Interviewer: Which surface of the target does the binder cover?

Designer: A patch of strands and neighbouring loops on 6-carboxy-5,6,7,8-tetrahydropterin synthase. The binder is a nanobody, numbered sequentially along its chain. All structures and binding outcomes here are computed predictions, not measurements.

Interviewer: The target sequence is: MSTTKSGVYELVQTVRFESARRLPRTPPSHPCHNVYGLAFYLDIHVEGRLDPATGWVFDFAEIDRAMKPLRDRIDHHYLNDIEGLDNPTSEVLVTWIWDHLKPALPGLTQLILKENDVSRVIYRG

The starting nanobody, our first working design, is: QVQLVESGGGLVQPGGSLRLSCVASGFTSDSYIDNWFRQAPGKEREFVAGVFRLRGTTYYADSVKGRFTVSRDDAKNTVYLQMNSLKPEDTGVYYCKRDDIDTLEPLWGQGTQVTVSS

Computed backbone of the complex, before any changes:
């Protein structure tokens, strides 16, 4: 019997958003000390089991639905005006997203936040 | 070539108004933000106000909220800064800056002088 092979799956959804921010704790000479814009890519990992009736774990639209209110607050917004994001490093931002997203997605296991092609922050709660 | 040119600066009395313009030419991307900065003599350049190209969302430094408004005219590829209730501490050279969100390479204008004095 292959019950171990139909066990647990991890679903990953990527969301892109664009924000303006400054990192006020950097020295005045640092490029991030003054306001700039950038794109973020966020991988949202949700764990689940196959539903034997359908053969899928659940609808990816649930991840989009849970993320939409957060995306509406941060996409095309100045992050430093948002409560809890006055010093919005990737670590602070990904933690802020986790804290707001986890209640709506109990199966959430991991967030990966990318500012560019070469570096990322991984947060697991 | 991509250029930003500011205009509209001048001398004004406290309580007065000015409207600054920043005209962009040669730009081909829609994924950018435009910010206004200012620099008083002997001080570091400071953020004033900004706007996103695509959704037009605006944001402001605390010192200018309620007095300054940033807007865009896409047909003219121009960003405006309407400055009302001007104070002597608003004096400085005002620069526009465009950030391409994907490349993070900034483009700066050369600046326009604003002087608020009695």
């Amino acid at each position: 019997m292959s019950t171990t092979k139909s066990g647990v799956y991890e679903l990953v959804q990527t969301v892109r958003f664009e924000s303006a921010r400054r990192l006020p704790r950097t020295p005045p000479s640092h490029p991030c000390h003054n306001v700039y814009g950038l794109a973020f890519y966020l991988d949202i990992h949700v764990e689940g089991r196959l539903d034997p009736a359908t053969g899928w774990v659940f609808d990816f639209a649930e991840i989009d639905r849970a993320m939409k209110p957060l995306r509406d607050r941060i996409d095309h917004h100045y992050l430093n005006d948002i409560e809890g994001l006055d010093n919005p490093t990737s670590e602070v931002l990904v933690t802020w997203i986790w804290d707001h997203l986890k209640p709506a997605l109990p199966g959430l296991t991991q967030l990966i936040l990318k500012e560019n092609d070469v570096s990322r922050v991984i947060y697991r709660g | 070539q991509v250029q930003l040119v500011e205009s509209g600066g001048g001398l004004v009395q406290p309580g007065g108004s000015l409207r600054l313009s920043c005209v962009a030419s040669g730009f081909t991307s829609d994924s950018y933000i435009d910010n206004w900065f200012r620099q008083a003599p002997g001080k570091e350049r400071e953020f004033v106000a900004g706007v996103f190209r695509l959704r037009g969302t605006t944001y402001y430094a605390d010192s200018v909220k309620g007095r300054f408004t940033v807007s865009r005219d896409d047909a003219k590829n121009t960003v405006y800064l309407q400055m009302n209730s001007l104070k002597p501490e608003d004096t400085g050279v005002y620069y526009c800056k465009r950030d391409d969100i994907d490349t993070l390479e900034p483009l700066w204008g050369q600046g326009t002088q604003v002087t608020v004095s009695s």

Would mutating its phenylalanine 52 to lysine and tyrosine 59 to valine mature affinity?

Designer: No, predicted affinity erodes sharply. These CDR2 rings lie against the target, Phe52 on Ser19, Ala20, His76 and His77, and Tyr59 on Ala20 and Tyr78. The mutant has no reliable placement, and either mutation could be responsible.

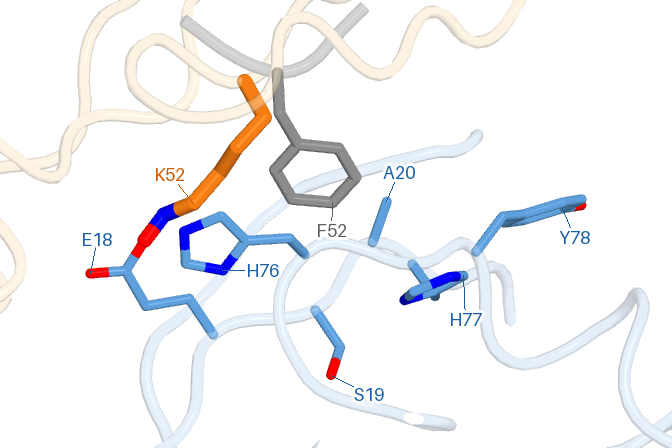
Phenylalanine 52 to lysine near target Ala20 and His76, with the old side chain gray, the new one orange and target residues blue. These views use one predicted model apiece and draw its polar contacts as dashes; the text follows the consensus of the predictions, so the two can differ.

Interviewer: Gain, loss or no change from isoleucine 33 to threonine with arginine 55 to serine?

Designer: A predicted loss. In CDR1, Ile33 rests on target Tyr36 and Gly37, which the smaller threonine only grazes. In CDR2, Ser55 trades a salt bridge to target Asp75 for a hydrogen bond to His76. The binder's Ser31 and Thr57 also lose hydrogen bonds, which may contribute.

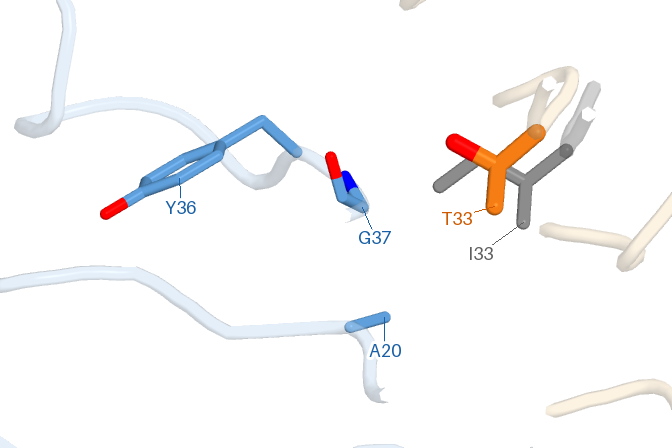
Isoleucine 33 to threonine beside target Tyr36 and Gly37.

Interviewer: Does combining serine 31 to glycine, asparagine 35 to aspartate and leucine 54 to tyrosine improve binding?

Designer: No, predicted binding is far worse, with no dependable pose. Glycine lacks the hydroxyl that Ser31, in CDR1, offers target Glu18. Asn35 and Leu54 only brush target Val35 and His76, but added charge or bulk there could also hurt.

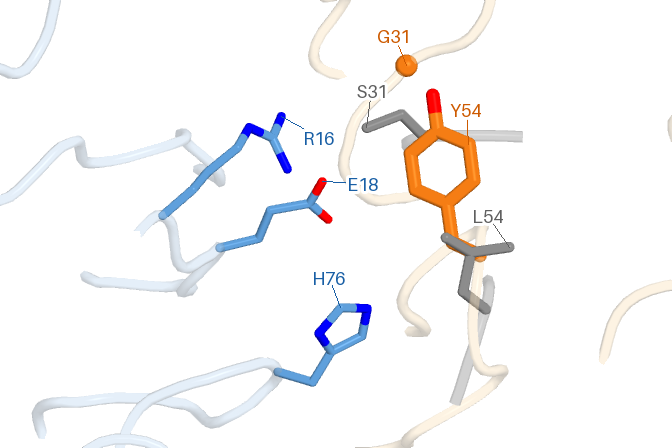
Leucine 54 to tyrosine and serine 31 to glycine, with target His76 and Glu18.

Interviewer: With arginine 55 to glutamine and isoleucine 101 to leucine, does the mutant bind more tightly than the working design?

Designer: No, about as tightly in the prediction. Gln55 hydrogen-bonds to target His76 in place of the Asp75 salt bridge. In CDR3, Leu101 keeps isoleucine's contacts with target Glu18, Gly37 and Leu38 but misses Ala39.

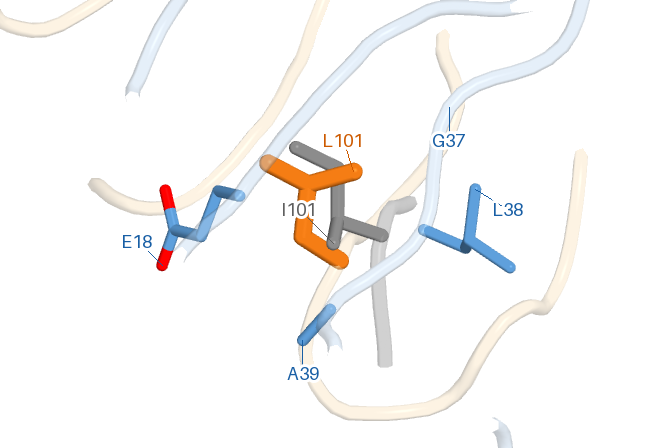
Isoleucine 101 to leucine near target Glu18, Gly37, Leu38 and Ala39.

Interviewer: Would phenylalanine 52 to glycine, alone, outcompete the working design?

Designer: No, it is predicted to lose badly, and no convincing complex forms. Glycine leaves no side chain to cover target Ser19, Ala20, His76 and His77, which suggests the ring anchors the interface.

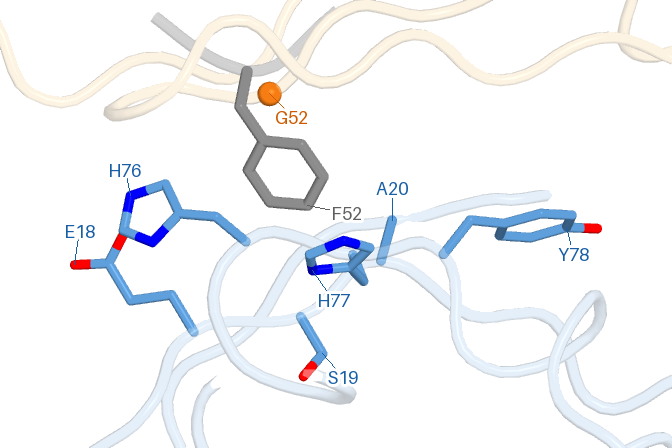
Phenylalanine 52 to glycine, overlaid on the earlier pose, near target Ala20, His76 and His77.

Interviewer: Would serine 31 to phenylalanine, phenylalanine 52 to aspartate and isoleucine 101 to threonine count as affinity-maturing?

Designer: No, modelled affinity drops steeply and the pose is uncertain. The mutant gives up the hydroxyl bonded to target Glu18, swaps the ring for a charge, and puts a smaller polar group where Ile101 meets target Leu38. Any of these might be costly.

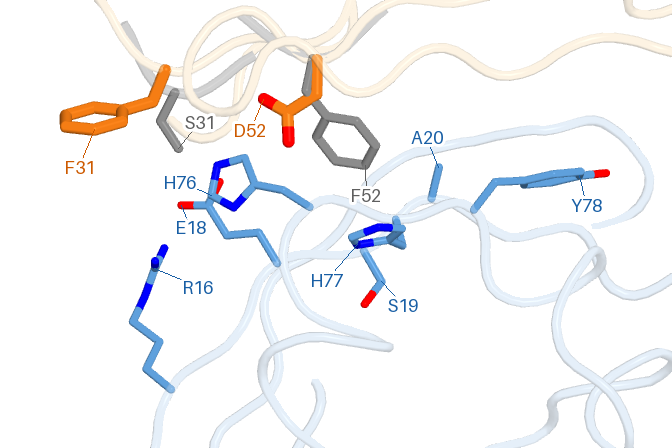
Phenylalanine 52 to aspartate and serine 31 to phenylalanine, overlaid on the earlier pose, with target His76 and Glu18.

Interviewer: Is tyrosine 59 to histidine a gain, a loss or no change?

Designer: A computed loss. The smaller, more polar ring still meets target Tyr78 but no longer Ala20, and the binder's Ile33 slips off target Tyr36. Thinner nonpolar packing is a plausible cause.

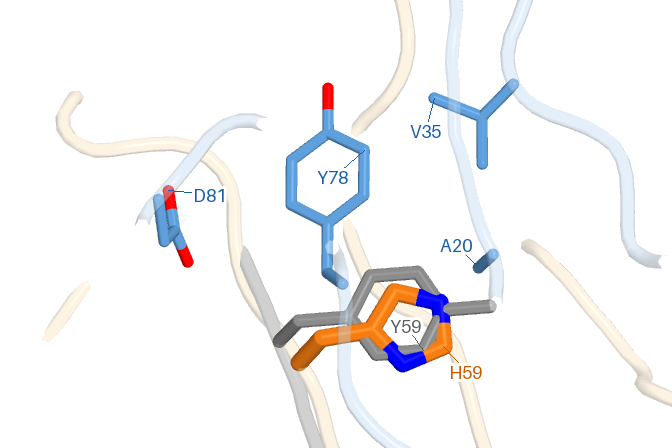
Tyrosine 59 to histidine near target Ala20 and Tyr78.

Interviewer: Do arginine 55 to glycine, threonine 57 to serine and leucine 104 to arginine improve binding?

Designer: No, they are predicted to be roughly neutral together. Gly55 loses contact, while Ser57 keeps threonine's hydrogen bond to the target's His76 backbone. In CDR3, Arg104 touches target Leu38 as leucine did and adds a salt bridge to Glu115, but sits near the like-charged Arg21. These effects may cancel.

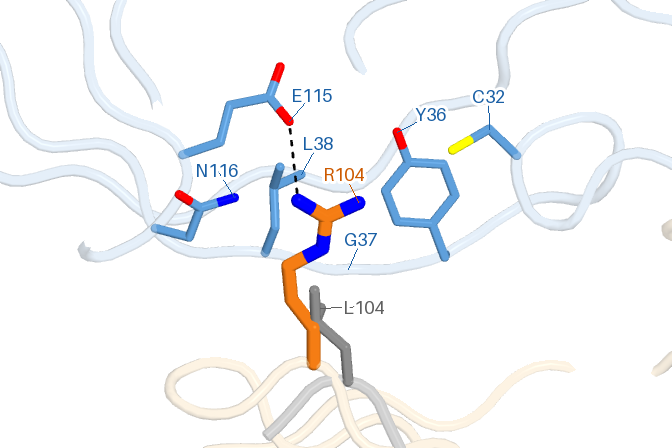
Leucine 104 to arginine beside target Leu38 and Glu115.

Interviewer: Does the isoleucine 101 to methionine mutant bind more tightly than the working design?

Designer: Yes, it is predicted to, and it becomes the working design. Met101 lies on target Glu18, Gly37 and Leu38, as isoleucine did, but misses Ala39 here. Its flexible chain may fit the strands better, though the contacts don't explain the gain.

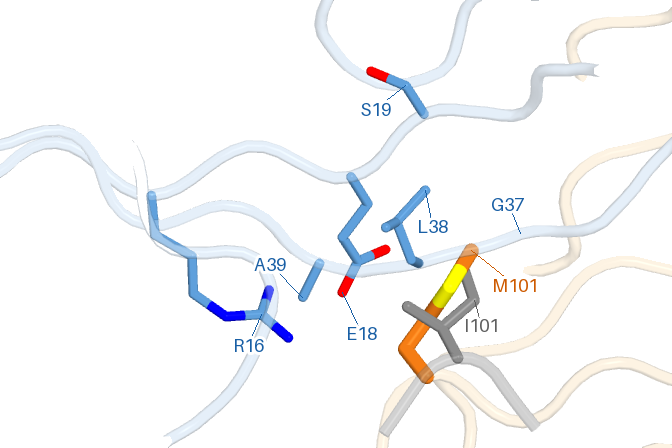
Isoleucine 101 to methionine near target Glu18, Gly37 and Leu38.

Interviewer: Would asparagine 35 to isoleucine, phenylalanine 52 to methionine and methionine 101 to proline outcompete that design?

Designer: No, the mutant is expected to lose by a wide margin. Ile35 packs closer to target Val35, but Met52 gives up Ala20 and His77 while reaching Glu18, and Pro101 makes no lasting contact. The binder shifts, its Tyr32 takes over methionine 101's patch, and its Ser31 and Thr57 lose their hydrogen bonds.

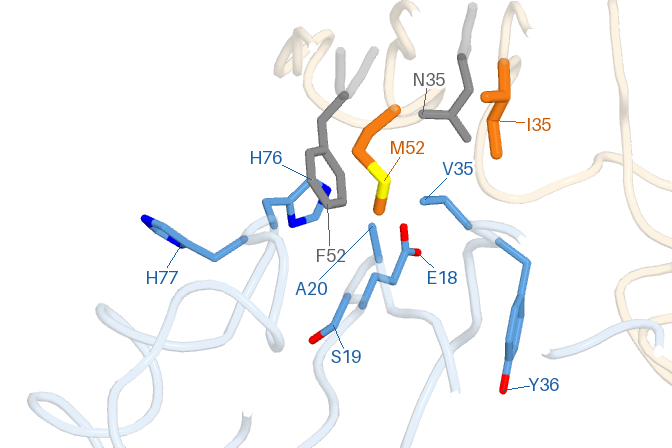
Phenylalanine 52 to methionine and asparagine 35 to isoleucine, with target Ser19, His76 and Val35.

Interviewer: Would serine 31 to asparagine with phenylalanine 52 to asparagine mature affinity?

Designer: No, computed affinity falls a long way, leaving no trustworthy pose. Asn31 could in principle still bond to target Glu18, but a small amide at 52 probably cannot replace a broad ring against the target's histidines.

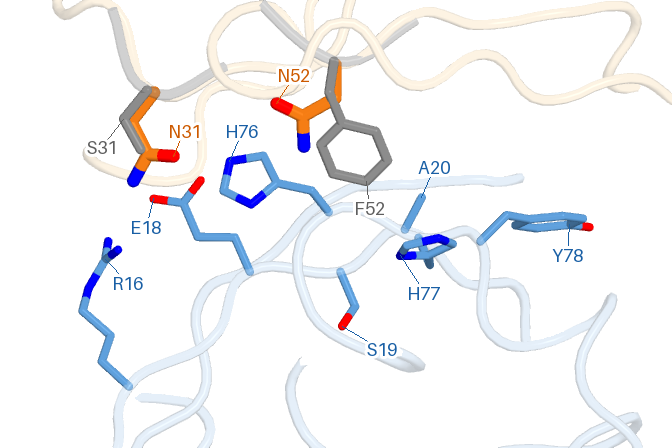
Phenylalanine 52 and serine 31 each to asparagine, overlaid on the earlier pose, with target His76, His77 and Glu18.

Interviewer: Gain, loss or no change from tyrosine 59 to isoleucine?

Designer: Essentially no predicted change, so tyrosine stays. Like histidine, isoleucine keeps target Tyr78 and loses Ala20. Here, though, the binder's Ile33 picks up Ala20 amid other rearranged contacts. That, or isoleucine's more hydrophobic character, may compensate.

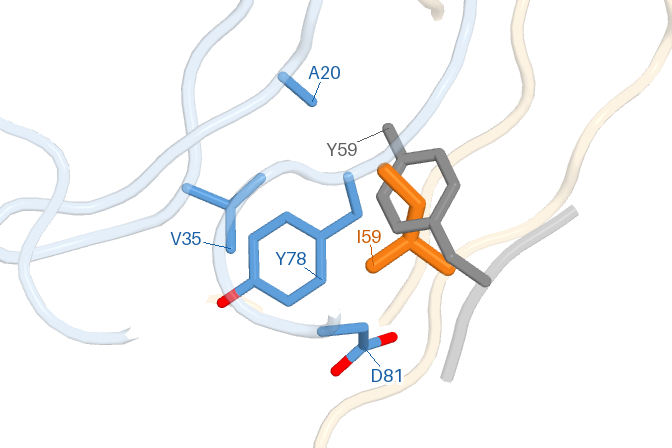
Tyrosine 59 to isoleucine near target Ala20 and Tyr78.

Interviewer: Does lysine 97 to phenylalanine improve binding?

Designer: No, modelled binding is much worse, with no credible placement. Lys97, at the base of CDR3, hydrogen-bonds to the backbone of target Val35. Phenylalanine's side chain cannot make that bond, and its bulk may crowd the site.

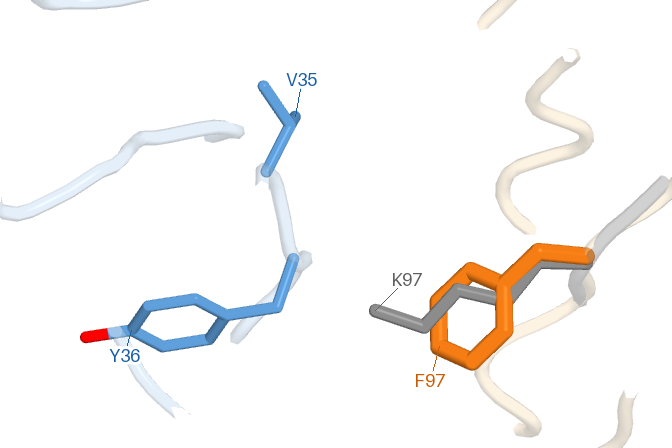
Lysine 97 to phenylalanine, overlaid on the earlier pose, beside target Val35 and Tyr36.

Interviewer: With arginine 53 to proline and leucine 104 to arginine, is binding tighter than the working design's?

Designer: Yes, tighter in the prediction, and both mutations carry forward. Neither old residue holds a stable contact in the Met101 design. Now Pro53, in CDR2, rests against target His76, while Arg104 hydrogen-bonds to the Glu115 backbone and lies along Asn116. Either could supply the gain.

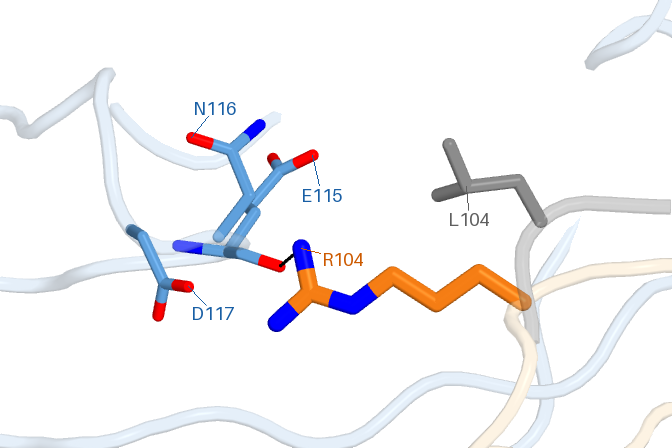
Leucine 104 to arginine near target Glu115, Asn116 and Asp117.

Interviewer: Would serine 31 to tyrosine, proline 53 to glutamine and aspartate 99 to proline outcompete the working design?

Designer: No, the prediction puts the mutant far behind, without a settled pose. The mutations replace the residues bonded to target Glu18 and touching His76, along with CDR3's Asp99, which packs against target Tyr36 and bonds to the Gly37 backbone. Proline might also distort CDR3.

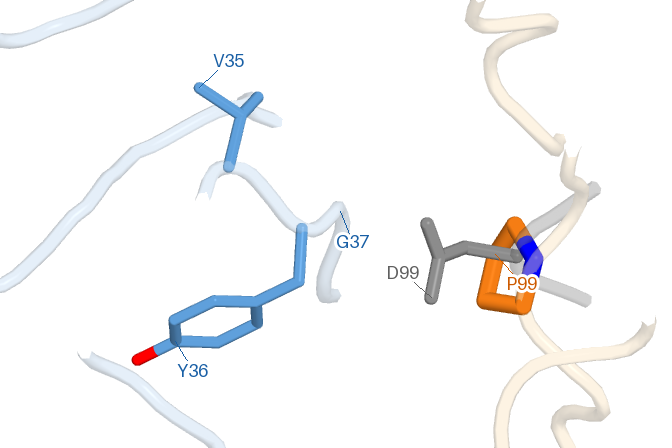
Aspartate 99 to proline, overlaid on the earlier pose, beside target Tyr36 and Gly37.

Interviewer: Would isoleucine 33 to valine, arginine 55 to serine and threonine 57 to serine be affinity-maturing?

Designer: Yes, predicted affinity improves, and this becomes the working design. Arg55 has no consistent partner by this stage, whereas Ser55 hydrogen-bonds to target His76. Ser57 keeps the bond to the His76 backbone, Val33 leaves Ala20 and skims Gly37, and the binder's Arg104 gains a salt bridge to Asp117. Ser55 also appears in the Thr33 mutant that fares worse, so context seems to matter.

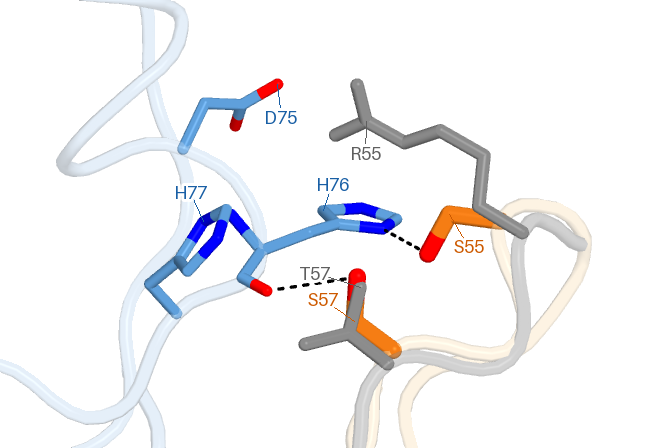
Threonine 57 and arginine 55 each to serine, near target Asp75, His76 and His77.

Interviewer: Gain, loss or no change from serine 31 to histidine, valine 33 to asparagine and phenylalanine 52 to tyrosine?

Designer: A large predicted loss. Asn33 and Tyr52 add hydrogen bonds to the target backbone at Gly37 and Ala20, but the binder shifts. His31 meets target Asn116 instead of bonding to Glu18, Tyr52 lacks the His77 contact, and framework contacts with target Asn34 and Val35 are lost. The new bonds apparently don't make up for that.

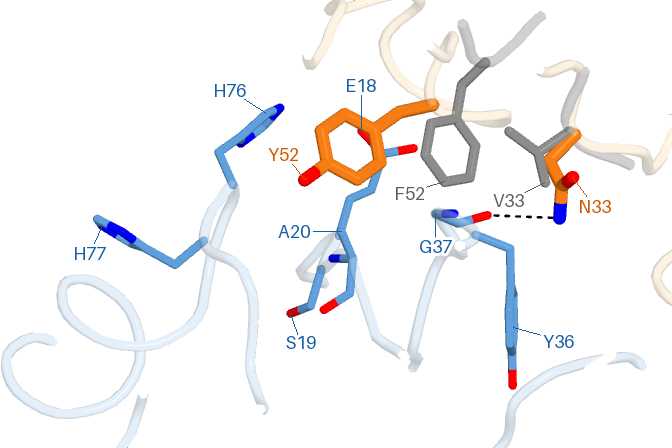
Phenylalanine 52 to tyrosine and valine 33 to asparagine, with the old binder overlaid on the new pose, near target Ala20 and Gly37.

Interviewer: Which design is best overall?

Designer: The one carrying Val33, Pro53, Ser55, Ser57, Met101 and Arg104. It has a confidently modelled interface and is predicted to bind far better than the start.

Its sequence is: QVQLVESGGGLVQPGGSLRLSCVASGFTSDSYVDNWFRQAPGKEREFVAGVFPLSGSTYYADSVKGRFTVSRDDAKNTVYLQMNSLKPEDTGVYYCKRDDMDTREPLWGQGTQVTVSS

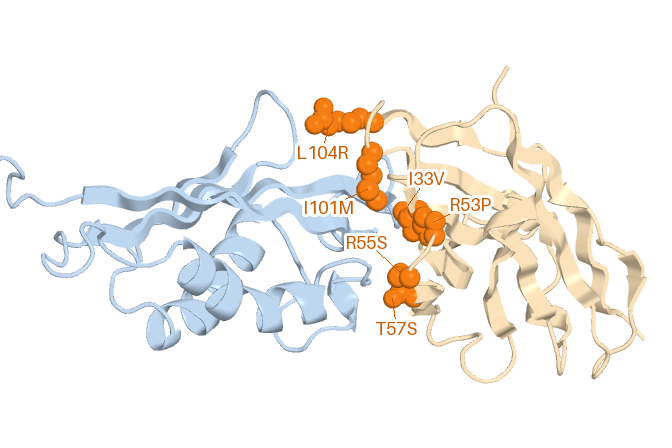
The final complex, with the target pale blue, the binder pale orange and side chains that differ from the start as orange spheres.

Interviewer: What does this target want from a binder?

Designer: The predictions favor phenylalanine at 52, against target Ser19, Ala20, His76 and His77, and lysine at 97, bonded to the Val35 backbone. Around them, they favor methionine at 101 over target Gly37 and Leu38, and tyrosine or isoleucine at 59 against Tyr78. The binder's framework Phe37 and Phe47 cover target Val35, and its Asp99 bonds to the Gly37 backbone.

With less certainty, since these change only in groups, they favor serine at 31 for target Glu18, proline at 53 and serines at 55 and 57 around His76, and arginine at 104 toward the acidic Glu115 to Asp117 loop. The salt bridge to target Asp75 looks dispensable. They argue against removing the ring at 52, putting phenylalanine at 97 or histidine at 59, and adding hydrogen bonds at the cost of the established pose.